Changes to an antibody Fv against a Pseudodonghicola AsnC family regulator

The target is an AsnC family transcriptional regulator from Pseudodonghicola.

Target sequence (residues written without a prefix): MSTCVFIQLRCKPGTTYRVAEKIALREIHSELYSTSGEYDLLMKVYIPESEDVGKYINDHLLDIEGIERSMTTMTYKVF

Starting Fv (heavy chain H: and light chain L:, each numbered sequentially): VH: QVQLVQSGGGVVQPGRSLKLSCLASGYTSDDFYMNWVKQRPGRGLEWIGRILVKDDYLHYNQDFKDRFTISRDKSKNTLYLQMNSLRPEDTAVYYCARSTPFYFDDWGQGTLVTVSS VL: DIQMTQSPSTLSASVGDRVTITCKASENSVMALSWYQQKPGKAPKLLIYGASRLQTGVPSRFSGSGSGTDFTLTISSLQPDDFATYYCGQEYGFLFTFGQGTKVEVK

Predicted structure:
Amino acid sequence: MSTCVFIQLRCKPGTTYRVAEKIALREIHSELYSTSGEYDLLMKVYIPESEDVGKYINDHLLDIEGIERSMTTMTYKVF
Amino acid sequence: QVQLVQSGGGVVQPGRSLKLSCLASGYTSDDFYMNWVKQRPGRGLEWIGRILVKDDYLHYNQDFKDRFTISRDKSKNTLYLQMNSLRPEDTAVYYCARSTPFYFDDWGQGTLVTVSS
Amino acid sequence: DIQMTQSPSTLSASVGDRVTITCKASENSVMALSWYQQKPGKAPKLLIYGASRLQTGVPSRFSGSGSGTDFTLTISSLQPDDFATYYCGQEYGFLFTFGQGTKVEVK
Repeated sequence: MSTCVFIQLRCKPGTTYRVAEKIALREIHSELYSTSGEYDLLMKVYIPESEDVGKYINDHLLDIEGIERSMTTMTYKVF
Repeated sequence: QVQLVQSGGGVVQPGRSLKLSCLASGYTSDDFYMNWVKQRPGRGLEWIGRILVKDDYLHYNQDFKDRFTISRDKSKNTLYLQMNSLRPEDTAVYYCARSTPFYFDDWGQGTLVTVSS
Repeated sequence: DIQMTQSPSTLSASVGDRVTITCKASENSVMALSWYQQKPGKAPKLLIYGASRLQTGVPSRFSGSGSGTDFTLTISSLQPDDFATYYCGQEYGFLFTFGQGTKVEVK
């Protein structure tokens, strides 16, 4: 069973493409986009329900150099 | 620095099978994909699928998934394309290529497969 | 399902001309847009990645631009070595799609 979350990432200037490549190689996202505004990347991830969401993200994503900030949005219902 | 040397092509009758090989050397890490790309004579490029070298995770173009299988022998650093139930429209040059998630940066020399009776 | 539309299909040009080739993607993926050059009997060669980033060893007369769904490859002053077929390519949703190709030939 998995929980769907959306993760927005702010990247160090000039690093967004490299960060996106490293995320893609982790193959844990279902969708990954570049975005405008306060954040540079938006990703959709299904996280196993047995996992702590915060720890999962930290263990699988935030060790990538170039990520300055992350924001996780939990989902309630798919329409 | 990466070298991709292909083999295994040839002339084959419709309905038969063929296995293509791509020997890779010069790797410094396993954080990349190996791909197969088809090019029919006088036509454009068509991506078949890829395998992530570090854990053998696969992605396929749906048009090829039912007849073509990508696999790898890690001990030999060799990528394979198994082609089954071959048809005349499978006549093409087949390339192996190394890629990031987003683009192809190294290509093999190509292997010609001809399917005719 | 991604579609890549390249234009023109064939382009006749002379050495020294400025050449522009366009590629239109059905989905926005500026990070995964790349350009390739292919000569007869040879494998494709990467020119541009990330829409505008020049691959090492590629002459500076080649440049790429664009965002959203519309992208261009420009050769500022065509050289004899540049007569070839050019393809754009895009990754979206773990699938790669190539444009139909643009043949640049002598006129």

The structures and binding changes come from a model's prediction of each variant's interface, and none has been measured.

1. L:G50D is disfavored by the calculation. In the starting design, our first reference, this CDR-L2 glycine just grazes Y17 on a target helix. The mutant cannot be placed on the target with confidence, so there are no new contacts to read. Aspartate adds both bulk and negative charge where there was no side chain, and either could be unwelcome beside the Y17 ring. The starting design remains the reference.

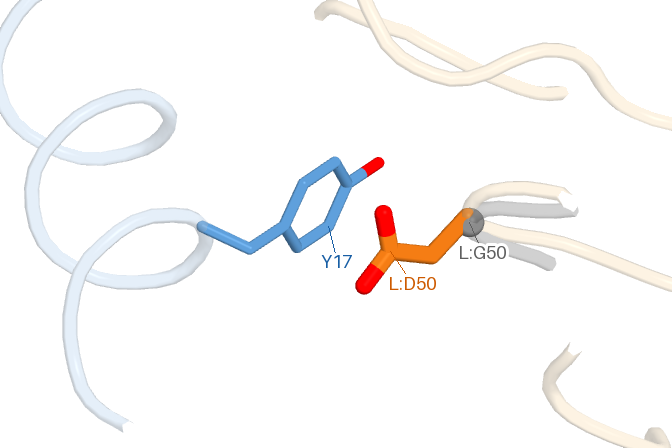
L:G50D beside Y17, with the old residue in gray, the new one in orange and target residues in blue, as in the other close-ups. These views use one predicted model apiece and draw its polar contacts as dashes; only those that persist from model to model count as bonds in the text.

2. H:D31Q/H:F102Y is expected to reduce affinity. In the reference, H:D31 of CDR-H1 rests against L25, while H:F102 of CDR-H3 lies across Y17, A20, E21 and A24. The small alanines let a flat ring come close to the helix, and a tyrosine hydroxyl might lack room or a partner there. However, the mutant has no reliable pose, and the glutamine could also be responsible. Neither change is kept.

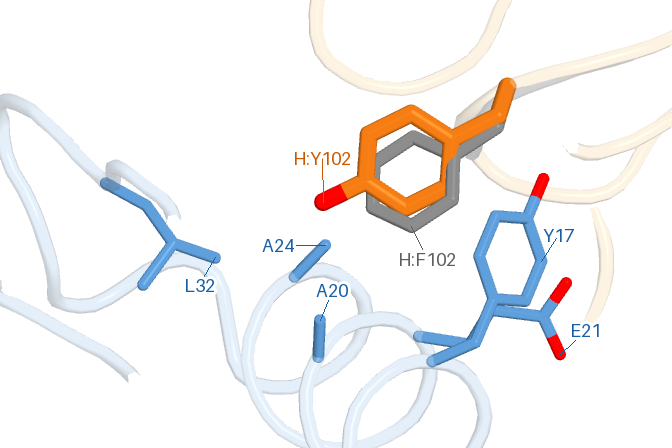
H:F102Y laid onto the earlier design's pose, with Y17, A20, E21, A24 and L32.

3. H:F102H/L:Y92M gives a predicted loss. Histidine puts a smaller, more polar ring on the helix surface that H:F102 covers, and methionine replaces a CDR-L3 ring that only brushes Y33. The model is unsure how this mutant binds. The more extensive contacts of H:F102 make it the likelier source of trouble, but the pair does not prove that, and both changes are dropped.

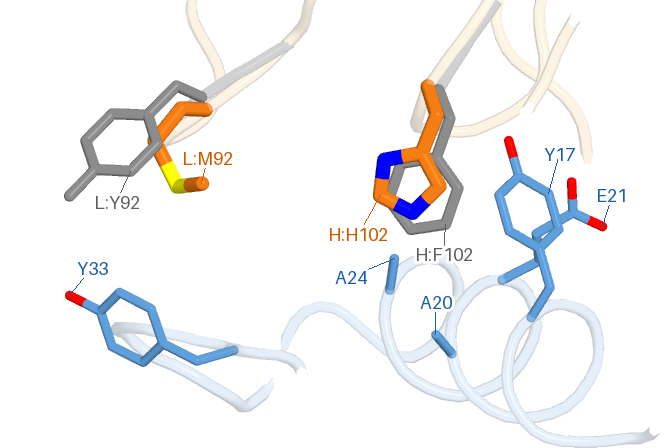
H:F102H/L:Y92M overlaid on the earlier design's pose, near Y17, A20, E21, A24 and Y33.

4. L:Y92F is favored by the calculation. The change keeps the aromatic ring and removes only its hydroxyl. Both the old and the new side chain make marginal contact with Y33, on a target strand, so the contacts do not explain the gain. One possibility is that the hydroxyl was partly shielded from water without a good partner. This mutant becomes the reference.

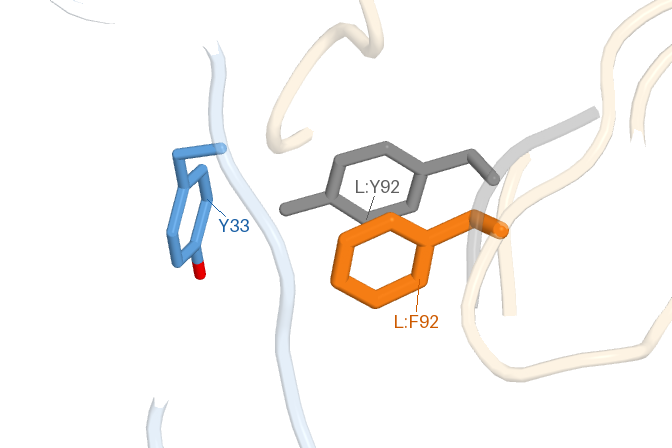
L:Y92F next to Y33 of the target.

5. H:D31P/L:G50S is expected to be a much weaker binder. The reference has H:D31 against L25 and L:G50 at the edge of Y17, whereas the mutant has no dependable placement. Proline restricts the backbone and could reshape CDR-H1. Serine, like the aspartate of mutant 1, adds a side chain at a site that may have little room for one. The two effects cannot be separated, and the reference stands.

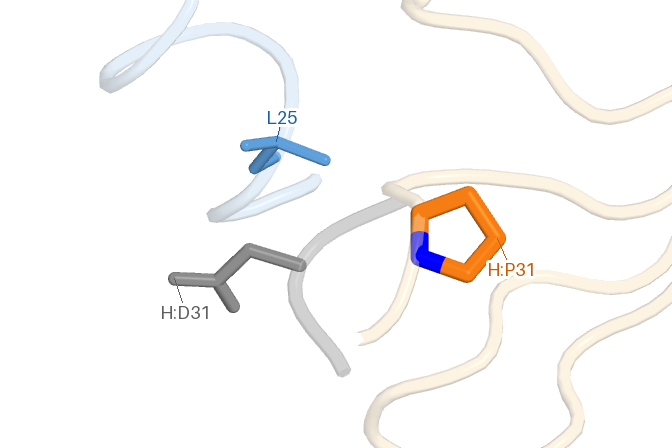
H:D31P laid onto the earlier design's pose, beside L25.

6. H:P101Y brings a large predicted loss. The CDR-H3 proline sits against A24 and L25, immediately before H:F102, and with tyrosine there the model finds no convincing complex. Because this is a single change, the loss belongs to this position. Proline offers a compact nonpolar surface and a constrained backbone, so a bulky replacement plausibly spoils both the fit to the helix and the shape of the loop. The proline stays.

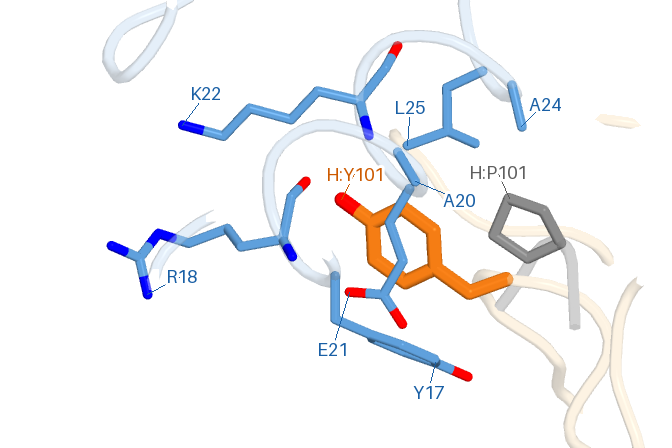
H:P101Y superimposed on the earlier design's pose, with Y17, R18, A20, E21, K22, A24 and L25.

7. H:Y103H/L:R53F is expected to enhance affinity. Both original residues lie against Y17. The CDR-H3 histidine keeps that contact and adds a hydrogen bond to Y17, while the CDR-L2 phenylalanine packs there in place of a flexible, charged arginine. Nearby, H:T100 now touches E21 and hydrogen bonds to it. A tyrosine offers both a ring and a hydroxyl, so nonpolar and polar partners suit it together, though neither change can be credited alone. Both enter the reference.

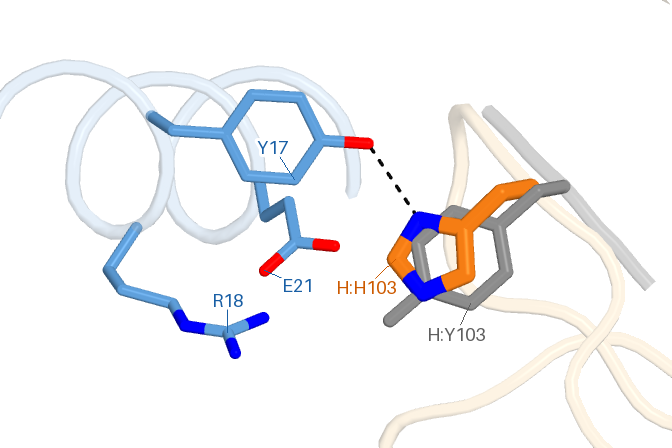
H:Y103H with target residues Y17, R18 and E21.

8. H:L52G leaves predicted affinity about the same. The CDR-H2 leucine packs against E27, in the target loop after the helix, and glycine makes no consistent contact with the target. Losing a whole side chain at so little cost suggests that this packing contributes little. A charged glutamate may depend more on its hydrogen bond partners than on nonpolar cover. With no gain from the change, the reference keeps its leucine.

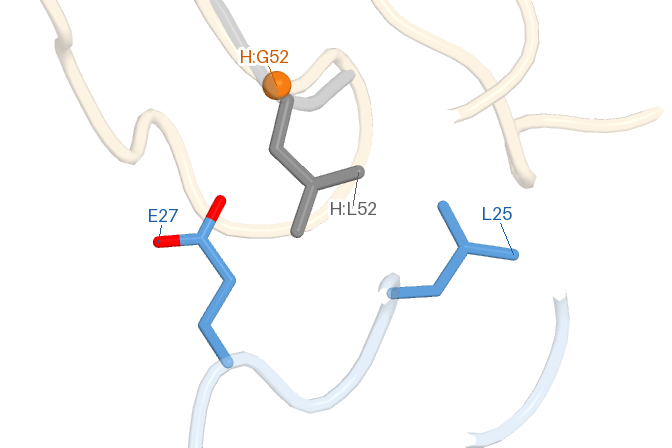
H:L52G near L25 and E27.

9. H:T100S/H:P101L is strongly disfavored by the calculation. In the reference, H:T100 packs and hydrogen bonds at E21, and H:P101 touches E21, A24 and L25. Serine retains a hydroxyl but lacks the methyl group, while leucine is larger than proline and frees the backbone. No trustworthy pose emerges. The result agrees with mutant 6 in suggesting a need for proline's shape, although serine may share the blame. Neither change is carried forward.

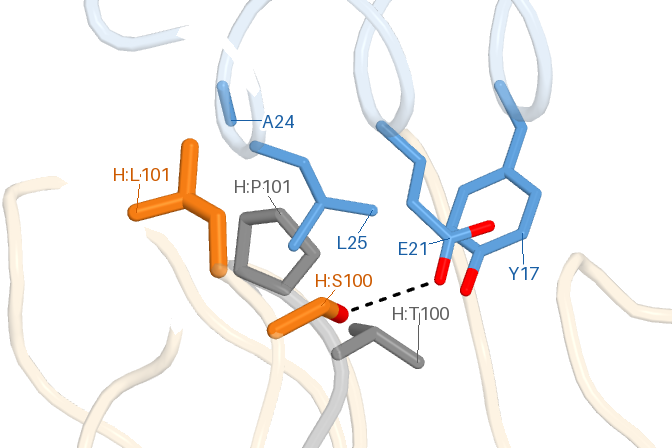
H:T100S/H:P101L with Y17, E21, A24 and L25.

10. H:H59Y/H:F102M is expected to reduce affinity sharply. H:H59 of CDR-H2 hydrogen bonds to E27 in the reference, and a longer tyrosine would present its donor in a different place. Methionine keeps H:102 nonpolar but trades the flat ring over Y17, A20, E21 and A24 for a flexible chain. The mutant's position on the target is uncertain, so these remain possible causes only. The reference is unchanged.

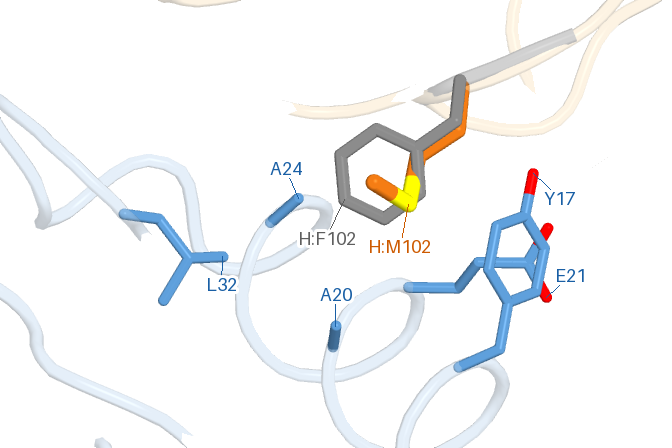
H:F102M laid onto the earlier design's pose, among Y17, A20, E21, A24 and L32.

11. H:D31K/H:F102M also gives a large predicted loss. Lysine reverses the charge of the residue beside L25, methionine again replaces the ring on the helix, and the model settles on no clear binding mode. Two mutants with different second changes now share this methionine and a heavy loss. That points toward H:F102M without clearing the lysine, and both are discarded.

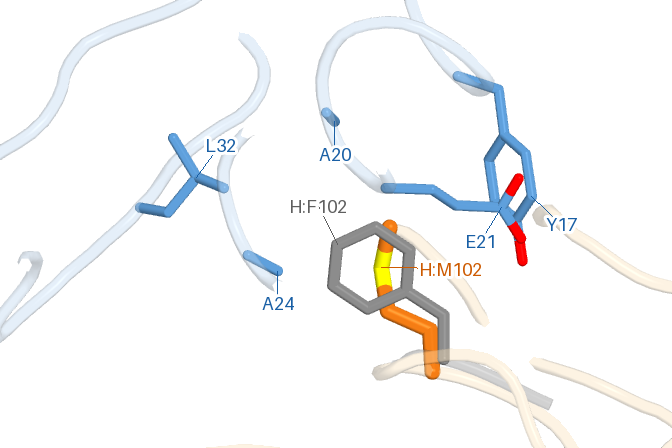
H:F102M from this mutant overlaid on the earlier design's pose, with Y17, A20, E21, A24 and L32.

12. H:F102V/L:S29K is expected to bind far more weakly. Valine is short and branches close to the backbone, so it is unlikely to span the stretch from Y17 to A24 as phenylalanine does. In CDR-L1, a long, charged lysine replaces the small serine lying against Y33. Either could upset the fit, and the predicted complex is too uncertain to show which. The reference keeps both original residues.

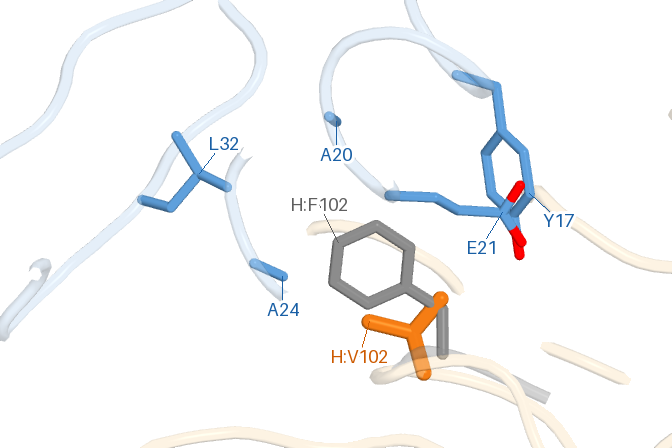
H:F102V superimposed on the earlier design's pose, beside Y17, A20, E21, A24 and L32.

13. H:F102L/L:Y49N is heavily disfavored by the calculation. Although it is a framework residue, L:Y49 belongs to the reference interface, packing against Y17 and R18 and hydrogen bonding to R18. Asparagine is probably too short to do the same work. Together with leucine at H:102, it removes two of the rings around Y17, and the mutant yields no credible pose. Neither change is adopted.

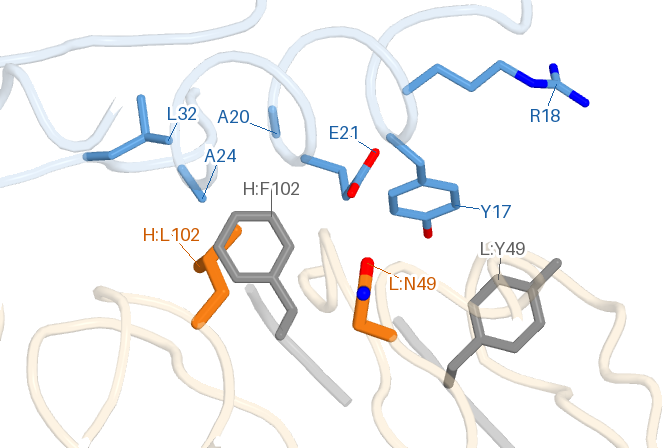
H:F102L/L:Y49N with Y17, R18, A20, E21, A24 and L32.

14. H:Y57N/L:F94Y produces a predicted gain. In CDR-H2, asparagine hydrogen bonds to E27, where tyrosine only packed. In CDR-L3, tyrosine preserves phenylalanine's contacts with E27 and H29 and adds hydrogen bonds to both the side chain and the backbone of H29. H:D55 also comes close to E27, a potentially repulsive pairing of like charges. The new bonds to this polar loop seem to outweigh that cost, though the share of each change is unknown. This mutant becomes the reference.

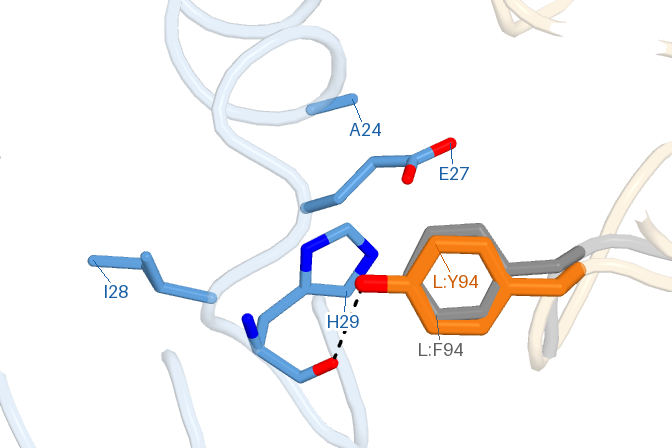
L:F94Y with A24, E27, I28 and H29.

15. H:P101G is expected to be a weaker binder. Proline's packing on E21, A24 and L25 shrinks to a glancing contact with A24. The effects also spread: H:T100 no longer packs on E21, and the hydrogen bonds from H:H59 to E27 and from L:Y49 to R18 disappear. A new bond from H:Y33 to the A24 backbone evidently does not compensate. Since smaller and larger replacements both fare badly, proline probably supplies loop rigidity as well as a close fit. It is retained.

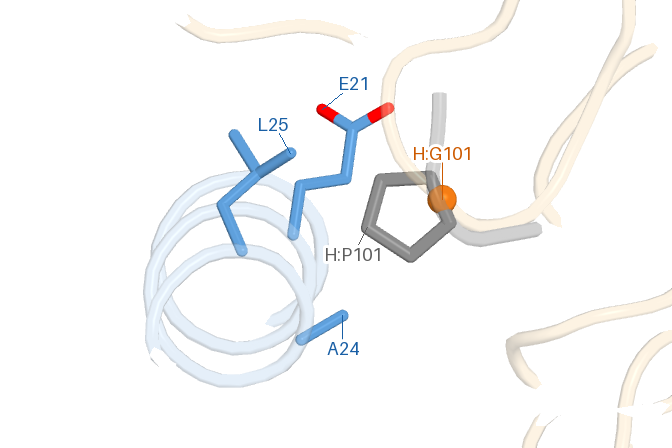
H:P101G facing E21, A24 and L25.

16. H:F102L on its own gives a predicted loss. Leucine still touches Y17, A20 and E21 but no longer reaches A24, and H:Y33 loses its packing on L25 and E27. The ring therefore appears both to cover the helix and to help seat the neighboring loop. The milder loss than in mutant 13 suggests that L:Y49N did harm there, although the references differ. Phenylalanine stays.

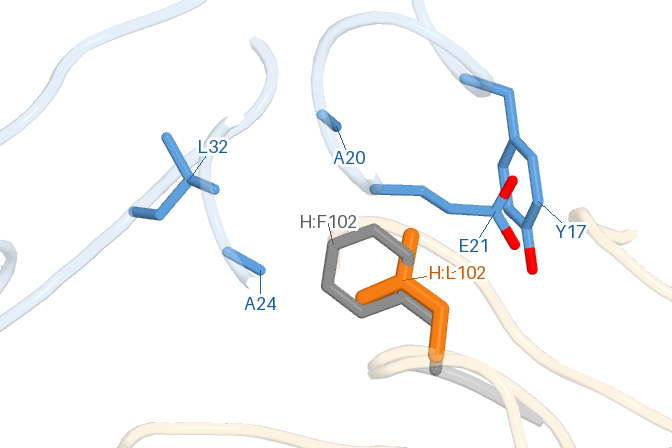
H:F102L against Y17, A20, E21, A24 and L32.

17. H:Y33F/H:L52F is disfavored by the calculation. The CDR-H1 phenylalanine keeps tyrosine's packing on L25 and E27, but without a hydroxyl it loses the hydrogen bond to E27. At H:52, the new ring contacts L25, whereas leucine contacted E27. H:R50 gains a salt bridge to E27, yet the design still falls behind. Mutant 8 makes the lost leucine contact an unlikely cause, leaving the missing hydroxyl or the added bulk as candidates. Neither change is kept.

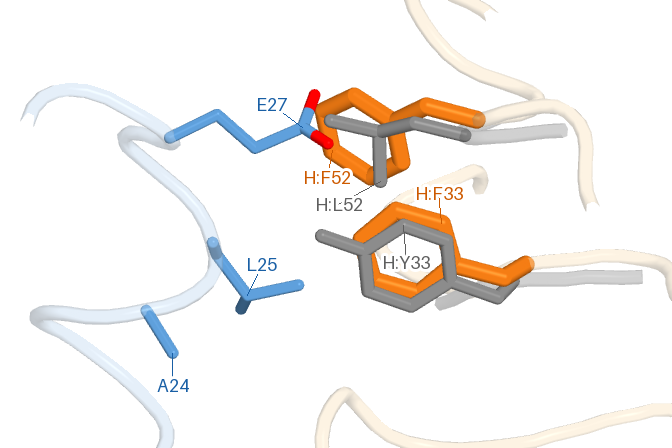
H:Y33F/H:L52F with A24, L25 and E27.

The best design overall is mutant 14, which carries H:Y57N/H:Y103H/L:R53F/L:Y92F/L:F94Y. It is expected to be a much stronger binder than the starting Fv, and its interface is modelled with confidence.

Final sequence: VH: QVQLVQSGGGVVQPGRSLKLSCLASGYTSDDFYMNWVKQRPGRGLEWIGRILVKDDNLHYNQDFKDRFTISRDKSKNTLYLQMNSLRPEDTAVYYCARSTPFHFDDWGQGTLVTVSS VL: DIQMTQSPSTLSASVGDRVTITCKASENSVMALSWYQQKPGKAPKLLIYGASFLQTGVPSRFSGSGSGTDFTLTISSLQPDDFATYYCGQEFGYLFTFGQGTKVEVK

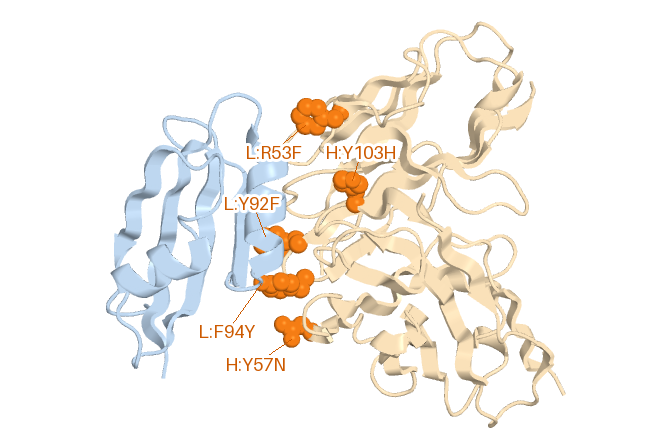
The whole final complex, with the target in pale blue, the binder in pale orange and side chains that differ from the start as orange spheres.

The predictions favor a close, largely nonpolar fit along the target helix from Y17 to L25. The best supported positions are H:P101, compact and rigid, and H:F102, whose flat ring spans Y17 to A24. Every mutant that replaces either is disfavored. Around them, the preferred design has the rings of L:Y49 and L:F53 against Y17, with hydrogen bonds from H:H103 to Y17, L:Y49 to R18 and H:T100 to E21.

At the adjoining target loop, the predictions favor hydrogen bond partners: H:Y33, H:N57 and H:H59 for E27, and L:Y94 for H29. Much of this evidence comes from paired changes, so it supports the arrangement more firmly than any one residue. At the target strand, phenylalanine is preferred to tyrosine at L:92, which finally packs on E31 and Y33. The side chain at H:52 appears dispensable.

The calculations argue against resizing H:101, replacing the phenyl ring at H:102 or putting aspartate at L:50. More tentatively, they discourage any side chain at L:50, shortening L:Y49 and removing the H:Y33 hydroxyl that serves E27.